# Designing a nanobody against a SurA domain protein

The target is the SurA N-terminal domain-containing protein from an Acidobacteriota bacterium.

Target sequence: MIERLSSRLTGVGASALSRKVLPCRRRVSRMSVAVLTAAVSLGGVAHGQIIDRVMAVVNGAVITQSDVEAVVRFGLTSRPAAGTPDLVERLIDRRLTMVEVNRYSPPEPAAALVESRLSDVRLRFESRQAFERALEEVGISEEQLRGYLRDDLRMQVYLRQRFGAAYQPAESDILQYYRTHPSEFTRNGVLLNYGEAYDDARAALIVARREQQVQDWLSGLRRRADIIVPAGARAGGGL

Starting nanobody, numbered sequentially along the chain: QVQLQESGGGLVQAGGSLRLSCAASGNISNFYRMGWYRQAPGKEREFVAAILWTGSTEYADSVKGRFTISRDNAKNTVYLQMNSLKPEDTAVYYCASNFGLYWGQGTQVTVSS

Structure prediction before any mutation:
Amino acid sequence: MIERLSSRLTGVGASALSRKVLPCRRRVSRMSVAVLTAAVSLGGVAHGQIIDRVMAVVNGAVITQSDVEAVVRFGLTSRPAAGTPDLVERLIDRRLTMVEVNRYSPPEPAAALVESRLSDVRLRFESRQAFERALEEVGISEEQLRGYLRDDLRMQVYLRQRFGAAYQPAESDILQYYRTHPSEFTRNGVLLNYGEAYDDARAALIVARREQQVQDWLSGLRRRADIIVPAGARAGGGL
Amino acid sequence: QVQLQESGGGLVQAGGSLRLSCAASGNISNFYRMGWYRQAPGKEREFVAAILWTGSTEYADSVKGRFTISRDNAKNTVYLQMNSLKPEDTAVYYCASNFGLYWGQGTQVTVSS
């Protein structure tokens, strides 16, 4: 599936960058974390505050622990993550995608659509107060979340234009997909015959082809990008 | 302007099944996301399921494995297949496009114990 990459809220990202963090390339940089901690230890800023942890740097732009926490807390990814390293990889891909989106400059989403998306996020909480507490706990404002969701919609416009063209798979390709993916067409231990599975196989092939195109494109973007992931962020246990 | 009309609600015994339909006046392949929401008496409206333009689906944790969202672009219709229904699934179910930019009128689902 095309994963709707959780757009890092511009305000949240800017806050992380404004902390003058960015250790140079090191696998696990306790010194980089110490530099951030030392910055927090300077005067009143250090009291009880935890410096936002650097999870990745993409072409000089920082992805923070708060960015990861926001994605989890607000359900901003459409598929379950395998853990923090998986979320960091998705946020990297989102950042790379947003560079292309900004260069392309798609039409801005209507304000009503952005507000509907924000309302949808808010409705996943038990109450308005629970939503507001979640914002405070993650350390982002509602306006920062709105910006993230606006960018998500801009990204969807771009991806739909780039990869959304109607694709009519050849009949032989549908049959081949059915034959090579029998577990997808097995119900209660019984493989559906091709006629019964045809519509499902055709739909699954279209989705799989689009996902492959997006992944091939993202791989190209990554090869051209300067990406630094501190060793703690890459290790599943370190996060 | 988009109009959405739900159907298929009703009374069902716990453990039973229902299929909801949402007919749209616009071409649903042009929407970023079509979704189902529900509101039980005395509660806020909550997300149930959605299908994106990609074909990807999303589900609330409370319905995963029991509910299936699908669409038929030729019929301009989105479906919610609800299996293994529980009394806590009792609510008015609403169809929505694009995160609730447009809403249907709702259809009542009542699950008796």

None of these binders has been made or tested, so every structure and outcome is a computed prediction.

## Mutant 1

In which direction do two swaps in the binder, F to V at position 31 and G to S at position 55, push predicted binding?

Result: Sharply upward, and both are carried forward. In CDR1, F31 only grazes target R160, whereas V31 makes a backbone hydrogen bond to it, while the binder's N30 loses its own. In CDR2, S55 brushes target V207, where glycine had no steady contact. The smaller valine may let CDR1 settle against the arginine, but this pairing cannot separate the two swaps.

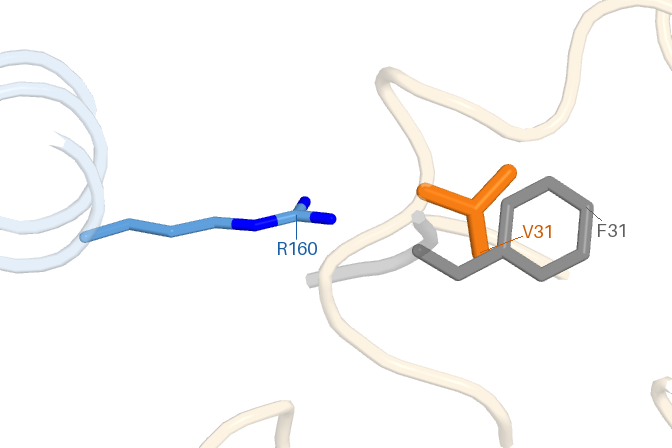
F to V at position 31 beside target R160, with the old side chain gray, the new one orange and the target blue. Here and below, any dashes link polar atoms that lie close in one sampled model; a bond that most other predictions lack is treated as absent in the text.

## Mutant 2

Evaluate N to S at position 30, N to D at position 98 and F to Y at position 99: better binder, worse binder, or equivalent?

Result: A better predicted binder, and the new best design so far. S30 gives up a faint contact with target R160. In CDR3, D98 still rests against target L113, and Y99 keeps target S116, R117 and D120 while losing L153. Elsewhere, binder Y32 gains target V157 and binder L101 loses target L113. These small exchanges do not explain the improvement.

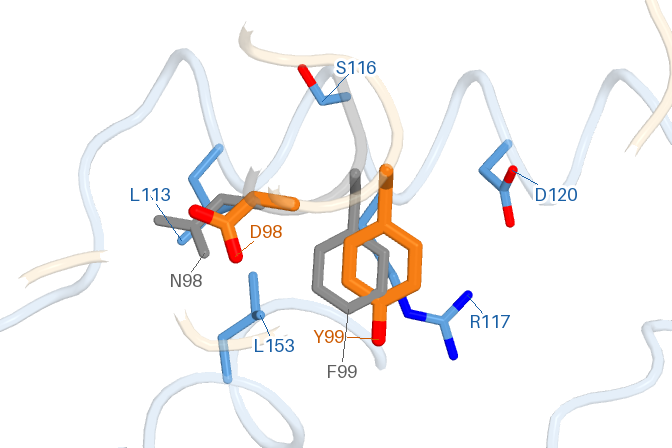
F to Y at position 99 and N to D at position 98, with target L113, S116, R117, D120 and L153.

## Mutant 3

Is the mutant with L to I at position 101 expected to bind better than, worse than, or the same as the best design so far?

Result: Far worse, so leucine stays. L101 rests on target A112, while I101 also reaches L113 and S116. Binder S30 gains a backbone hydrogen bond to target R160, and binder E58 meets target S78. However, the nanobody shifts on the target. Isoleucine branches closer to the backbone, which may force a poorer overall fit despite the added contacts.

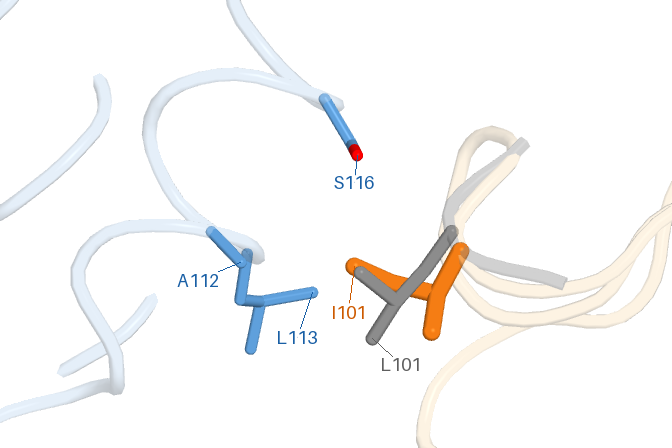
L to I at position 101, with target A112, L113 and S116.

## Mutant 4

Which way do S to Y at position 29, Y to D at position 32 and W to L at position 53 push modelled binding?

Result: Steeply downward, and the mutant cannot be placed reliably on the target. Before the swaps, S29 grazes target R160, and Y32 lies against target Q156, V157 and R160. W53 hydrogen-bonds to target Q156 and covers L159, R160, G164 and R210. Removing both rings plausibly strips away much of this packing, though no single swap can be blamed.

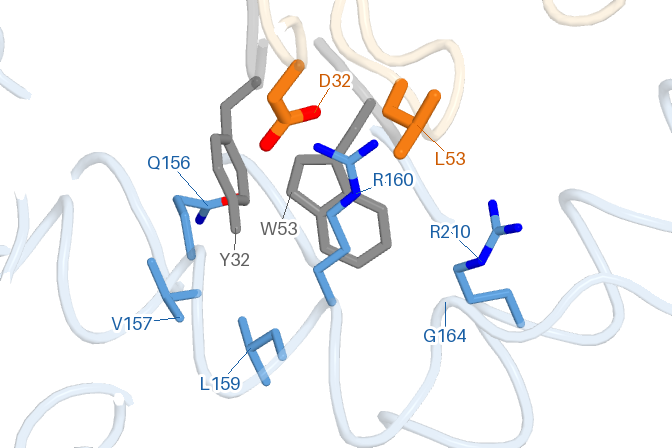
W to L at position 53 and Y to D at position 32, laid onto the earlier pose near target Q156, V157, R160 and R210.

## Mutant 5

Evaluate Y to F at position 32 with Y to R at position 99: better, worse, or equivalent?

Result: A far worse predicted binder, with no dependable pose. Phenylalanine removes the hydroxyl from the ring that meets target Q156, V157 and R160. Arginine replaces the ring lying on target S116, R117 and D120 with a flexible, positive side chain. Repulsion from R117 may outweigh any attraction to D120, but either swap could be responsible.

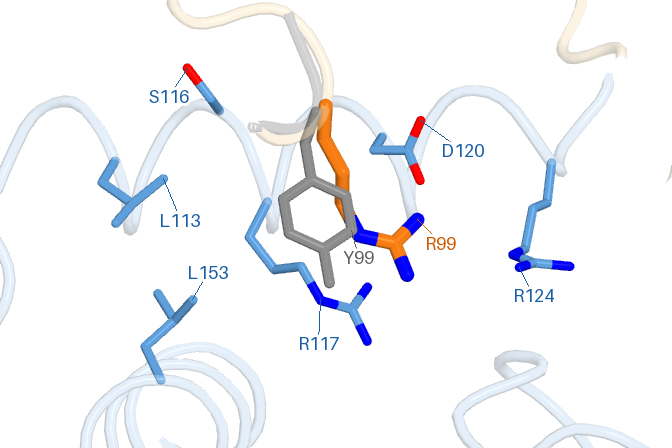
Y to R at position 99, laid onto the earlier pose near target S116, R117, D120 and R124.

## Mutant 6

Is the mutant with L to M at position 101 predicted to bind better, worse, or the same?

Result: Worse, so leucine stays again. M101 keeps target A112 and adds L113, but the binder moves, as it does with isoleucine. Both replacements are hydrophobic, which suggests that this position depends on leucine's particular shape.

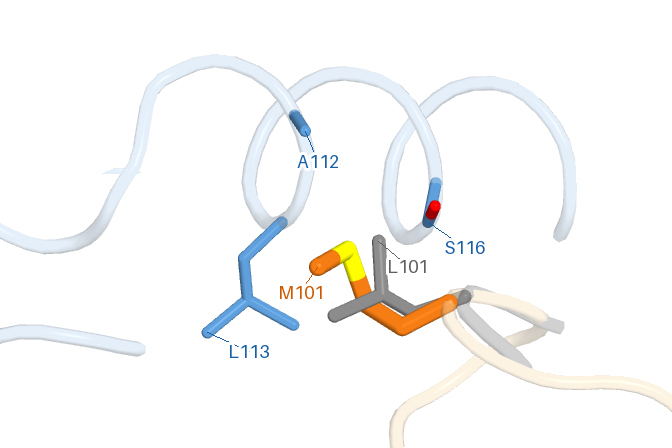
L to M at position 101, with target A112, L113 and S116.

## Mutant 7

In which direction does S to G at position 55 push computed binding?

Result: Upward, and the restored glycine joins the best design so far. Either residue only skims target V207, but binder L101 now regains target L113. Glycine permits backbone angles that serine disfavors, so it may relax CDR2. This reversal also suggests that V31 supplies the gain in mutant 1, although the surrounding sequence has since changed.

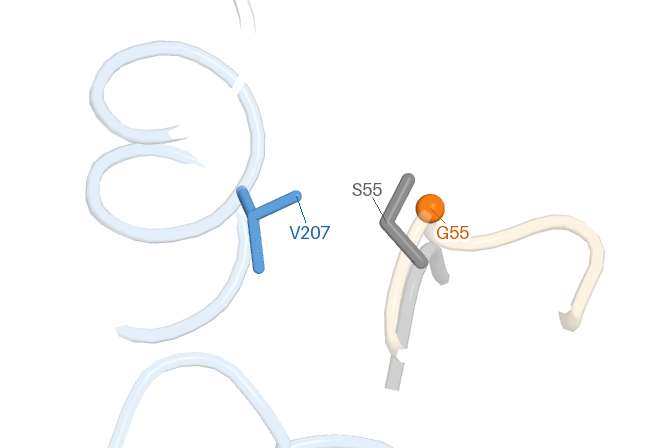
S to G at position 55, beside target V207.

## Mutant 8

Evaluate T to S at position 54, Y to F at position 99 and L to F at position 101: better binder, worse binder, or equivalent?

Result: Far worse in the prediction, with no trustworthy placement. T54 sits against target L5 and R210 and makes a backbone hydrogen bond to the latter, and serine lacks its methyl group. F101 puts a bulky ring where leucine meets target A112 and L113. Earlier designs accommodate F99, so suspicion leans toward the other two swaps.

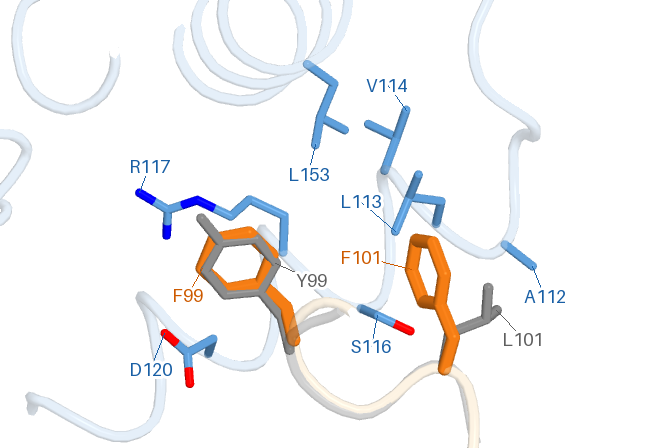
Y to F at position 99 and L to F at position 101, laid onto the earlier pose near target A112, L113, S116, R117 and D120.

## Mutant 9

With Y to L at position 32, is predicted binding better, worse, or the same?

Result: About the same, and the best design so far keeps tyrosine. L32 preserves the packing against target Q156, V157 and R160 but loses the hydrogen bond to R160. Meanwhile, a hydrogen bond to target Q156 passes from binder W53 to binder Y99. Nonpolar packing at position 32 appears to matter more than the ring or its hydroxyl.

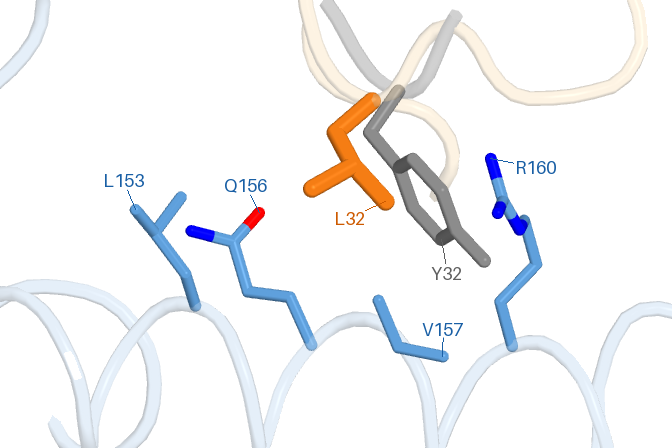
Y to L at position 32, with target L153, Q156, V157 and R160.

## Mutant 10

Where do S to E at position 29 and Y to S at position 99 send expected binding?

Result: Far downward, leaving the binder's placement uncertain. S29 makes a backbone hydrogen bond to target R160, and offering that arginine a negative glutamate does not rescue this mutant. Serine at position 99 is probably too small to cover target S116, R117 and D120 as tyrosine does, though its effect is not isolated.

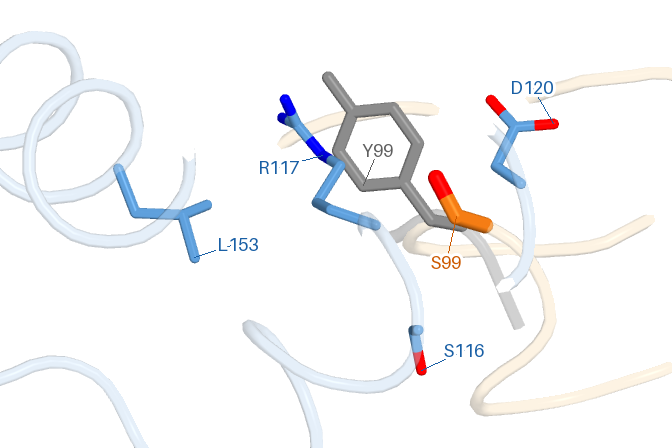
Y to S at position 99, with target S116, R117, D120 and L153.

## Mutant 11

Evaluate Y to N at position 32, D to G at position 98 and Y to F at position 99: better, worse, or equivalent?

Result: A much worse modelled binder, with no convincing pose. Asparagine offers target Q156, V157 and R160 less nonpolar surface than tyrosine or leucine. Glycine removes the side chain that meets target L113, and F99 lacks tyrosine's hydroxyl. Packing may therefore weaken in CDR1 and CDR3 at once.

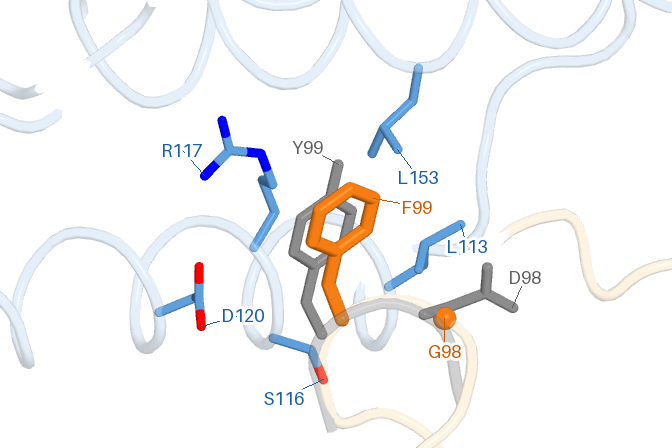
Y to F at position 99 and D to G at position 98, laid onto the earlier pose near target L113, S116, R117 and D120.

## Mutant 12

Is the mutant with S to W at position 29, Y to H at position 32 and L to M at position 101 better than, worse than, or the same as the best design so far?

Result: Far worse for predicted binding, and no reliable complex emerges. S29 and Y32 both hydrogen-bond to target R160, so a bulky tryptophan and a smaller, polar histidine could disturb that cluster. M101 is already unfavorable alone in mutant 6, and the CDR1 swaps may deepen the loss.

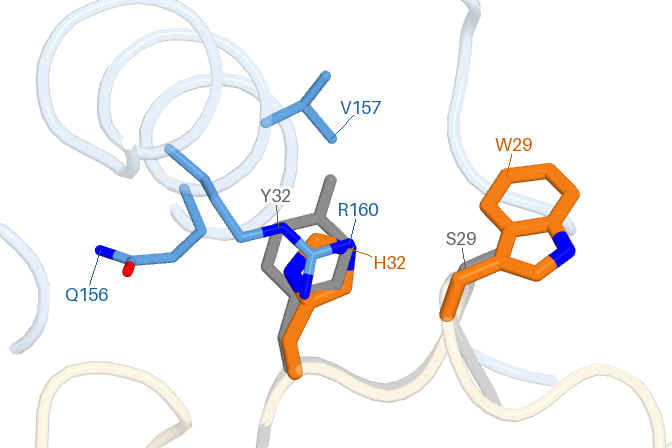
Y to H at position 32 and S to W at position 29, laid onto the earlier pose near target Q156, V157 and R160.

## Mutant 13

In which direction do Y to W at position 32 and G to E at position 100 push predicted binding?

Result: Strongly downward, with the pose in doubt. Tryptophan may be too large for tyrosine's place against target Q156, V157 and R160. G100 only brushes target S116, but glutamate adds bulk and charge and could restrict how CDR3 bends. Either swap might account for the drop.

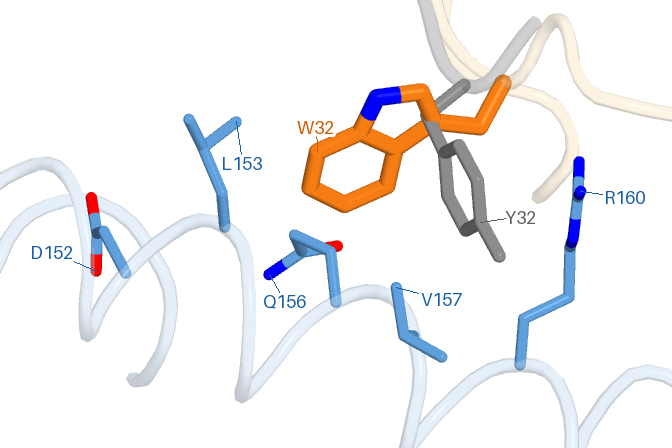
Y to W at position 32, laid onto the earlier pose near target D152, L153, Q156, V157 and R160.

## Mutant 14

Evaluate Y to W at position 32, S to T at position 56 and Y to Q at position 99: better binder, worse binder, or equivalent?

Result: A far worse computed binder, again without a credible placement. Threonine adds a methyl group where S56 meets target E3, and glutamine removes the ring covering target S116, R117 and D120. W32 recurs here, which casts doubt on it, but its companions could equally cause the loss.

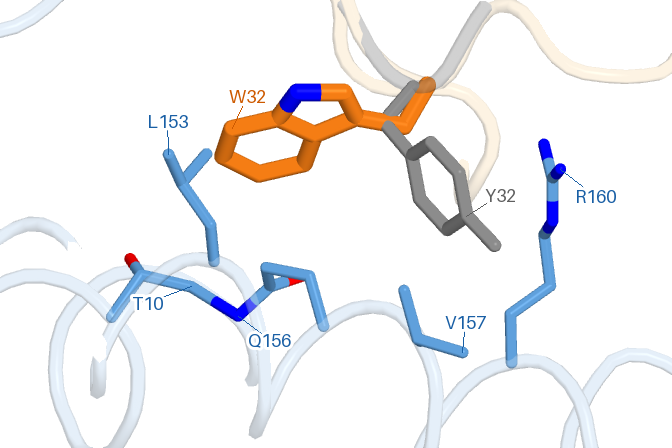
Y to W at position 32, laid onto the earlier pose near target T10, L153, Q156, V157 and R160.

## Mutant 15

Does Y to E at position 99 leave predicted binding better, worse, or the same?

Result: Far worse, and the binder finds no dependable seat. Here a lone swap is responsible. Glutamate removes the flat ring from target S116, R117 and D120 and probably brings a negative charge near D120. Since phenylalanine also packs here in earlier designs, this stretch of helix seems to favor an aromatic face.

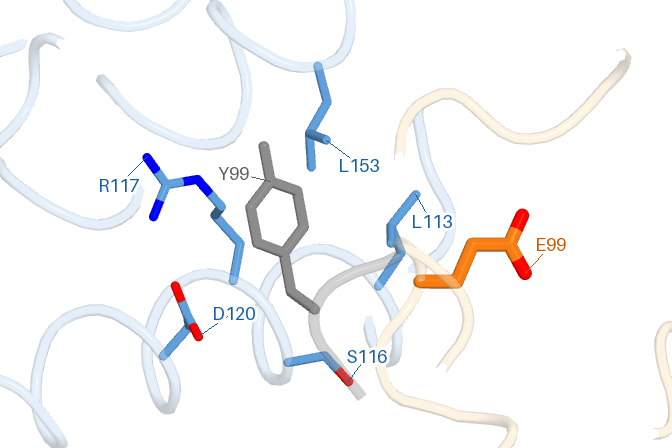
Y to E at position 99, laid onto the earlier pose near target S116, R117 and D120.

## Mutant 16

Which way do S to I at position 30 and E to D at position 58 move modelled binding?

Result: Downward, so neither is kept. I30 grazes target R160 just as serine does. E58 rests against target S78, whereas D58 loses that contact and only skims target E3. Aspartate keeps the charge but is one carbon shorter, so reach may matter, although a cost from I30 cannot be excluded.

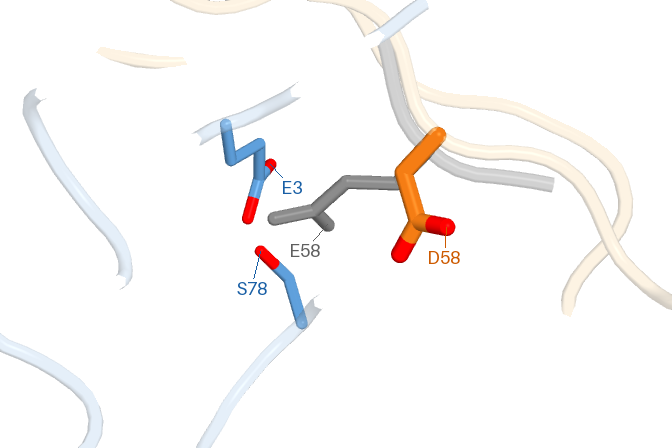
E to D at position 58, with target E3 and S78.

## Mutant 17

Evaluate D to W at position 98: better binder, worse binder, or equivalent?

Result: A far worse predicted binder, whose pose is unresolved. D98 lies against target L113, which might seem to invite a hydrophobic partner. Yet the compact asparagine and aspartate both fit here, and tryptophan probably crowds the helix or distorts CDR3.

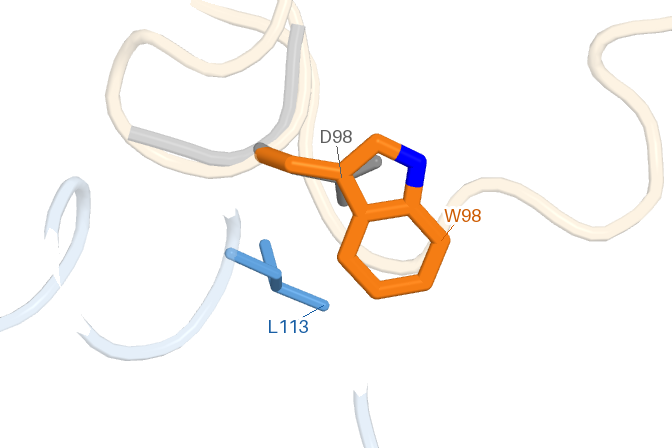
D to W at position 98, laid onto the earlier pose beside target L113.

## What the target wants from a binder

The best design overall is mutant 7, which has a confidently modelled interface and is predicted to bind far better than the start. It carries N to S at position 30, F to V at position 31, N to D at position 98 and F to Y at position 99.

Final sequence: QVQLQESGGGLVQAGGSLRLSCAASGNISSVYRMGWYRQAPGKEREFVAAILWTGSTEYADSVKGRFTISRDNAKNTVYLQMNSLKPEDTAVYYCASDYGLYWGQGTQVTVSS

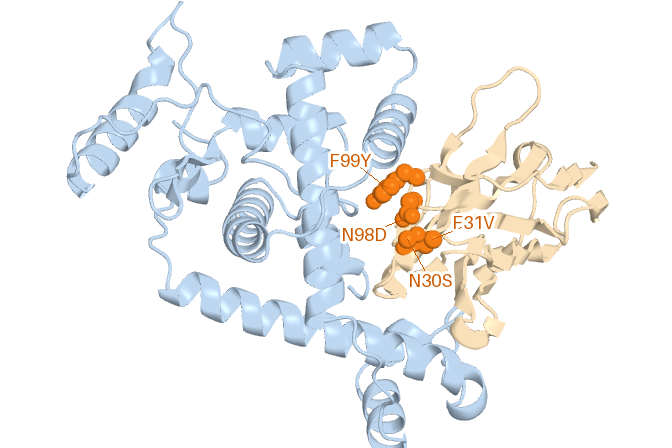
The final complex, with the target pale blue, the binder pale orange and side chains that differ from the start as orange spheres.

The predictions favor a binder that surrounds target R160, with backbone hydrogen bonds from S29 and V31 and packing from tyrosine or leucine at position 32. In CDR2, they favor glycine at position 55, beside a broad W53 spanning target Q156 and R210 and a T54 meeting target L5 and R210. Binder S56 and E58 contact target E3 and S78 respectively, and the binder's framework Y37 hydrogen-bonds to target D120.

Along the target helix from A112 to D120, the predictions favor a CDR3 with a compact residue at position 98, an aromatic ring at 99 and leucine at 101. They argue directly against tryptophan at 98, glutamate at 99, and isoleucine or methionine at 101. Less certainly, because the swaps come in groups, they discourage large residues at 29, smaller polar residues or tryptophan at 32, and other nonaromatic residues at 99. They also warn against extra contacts that come at the price of shifting the binder.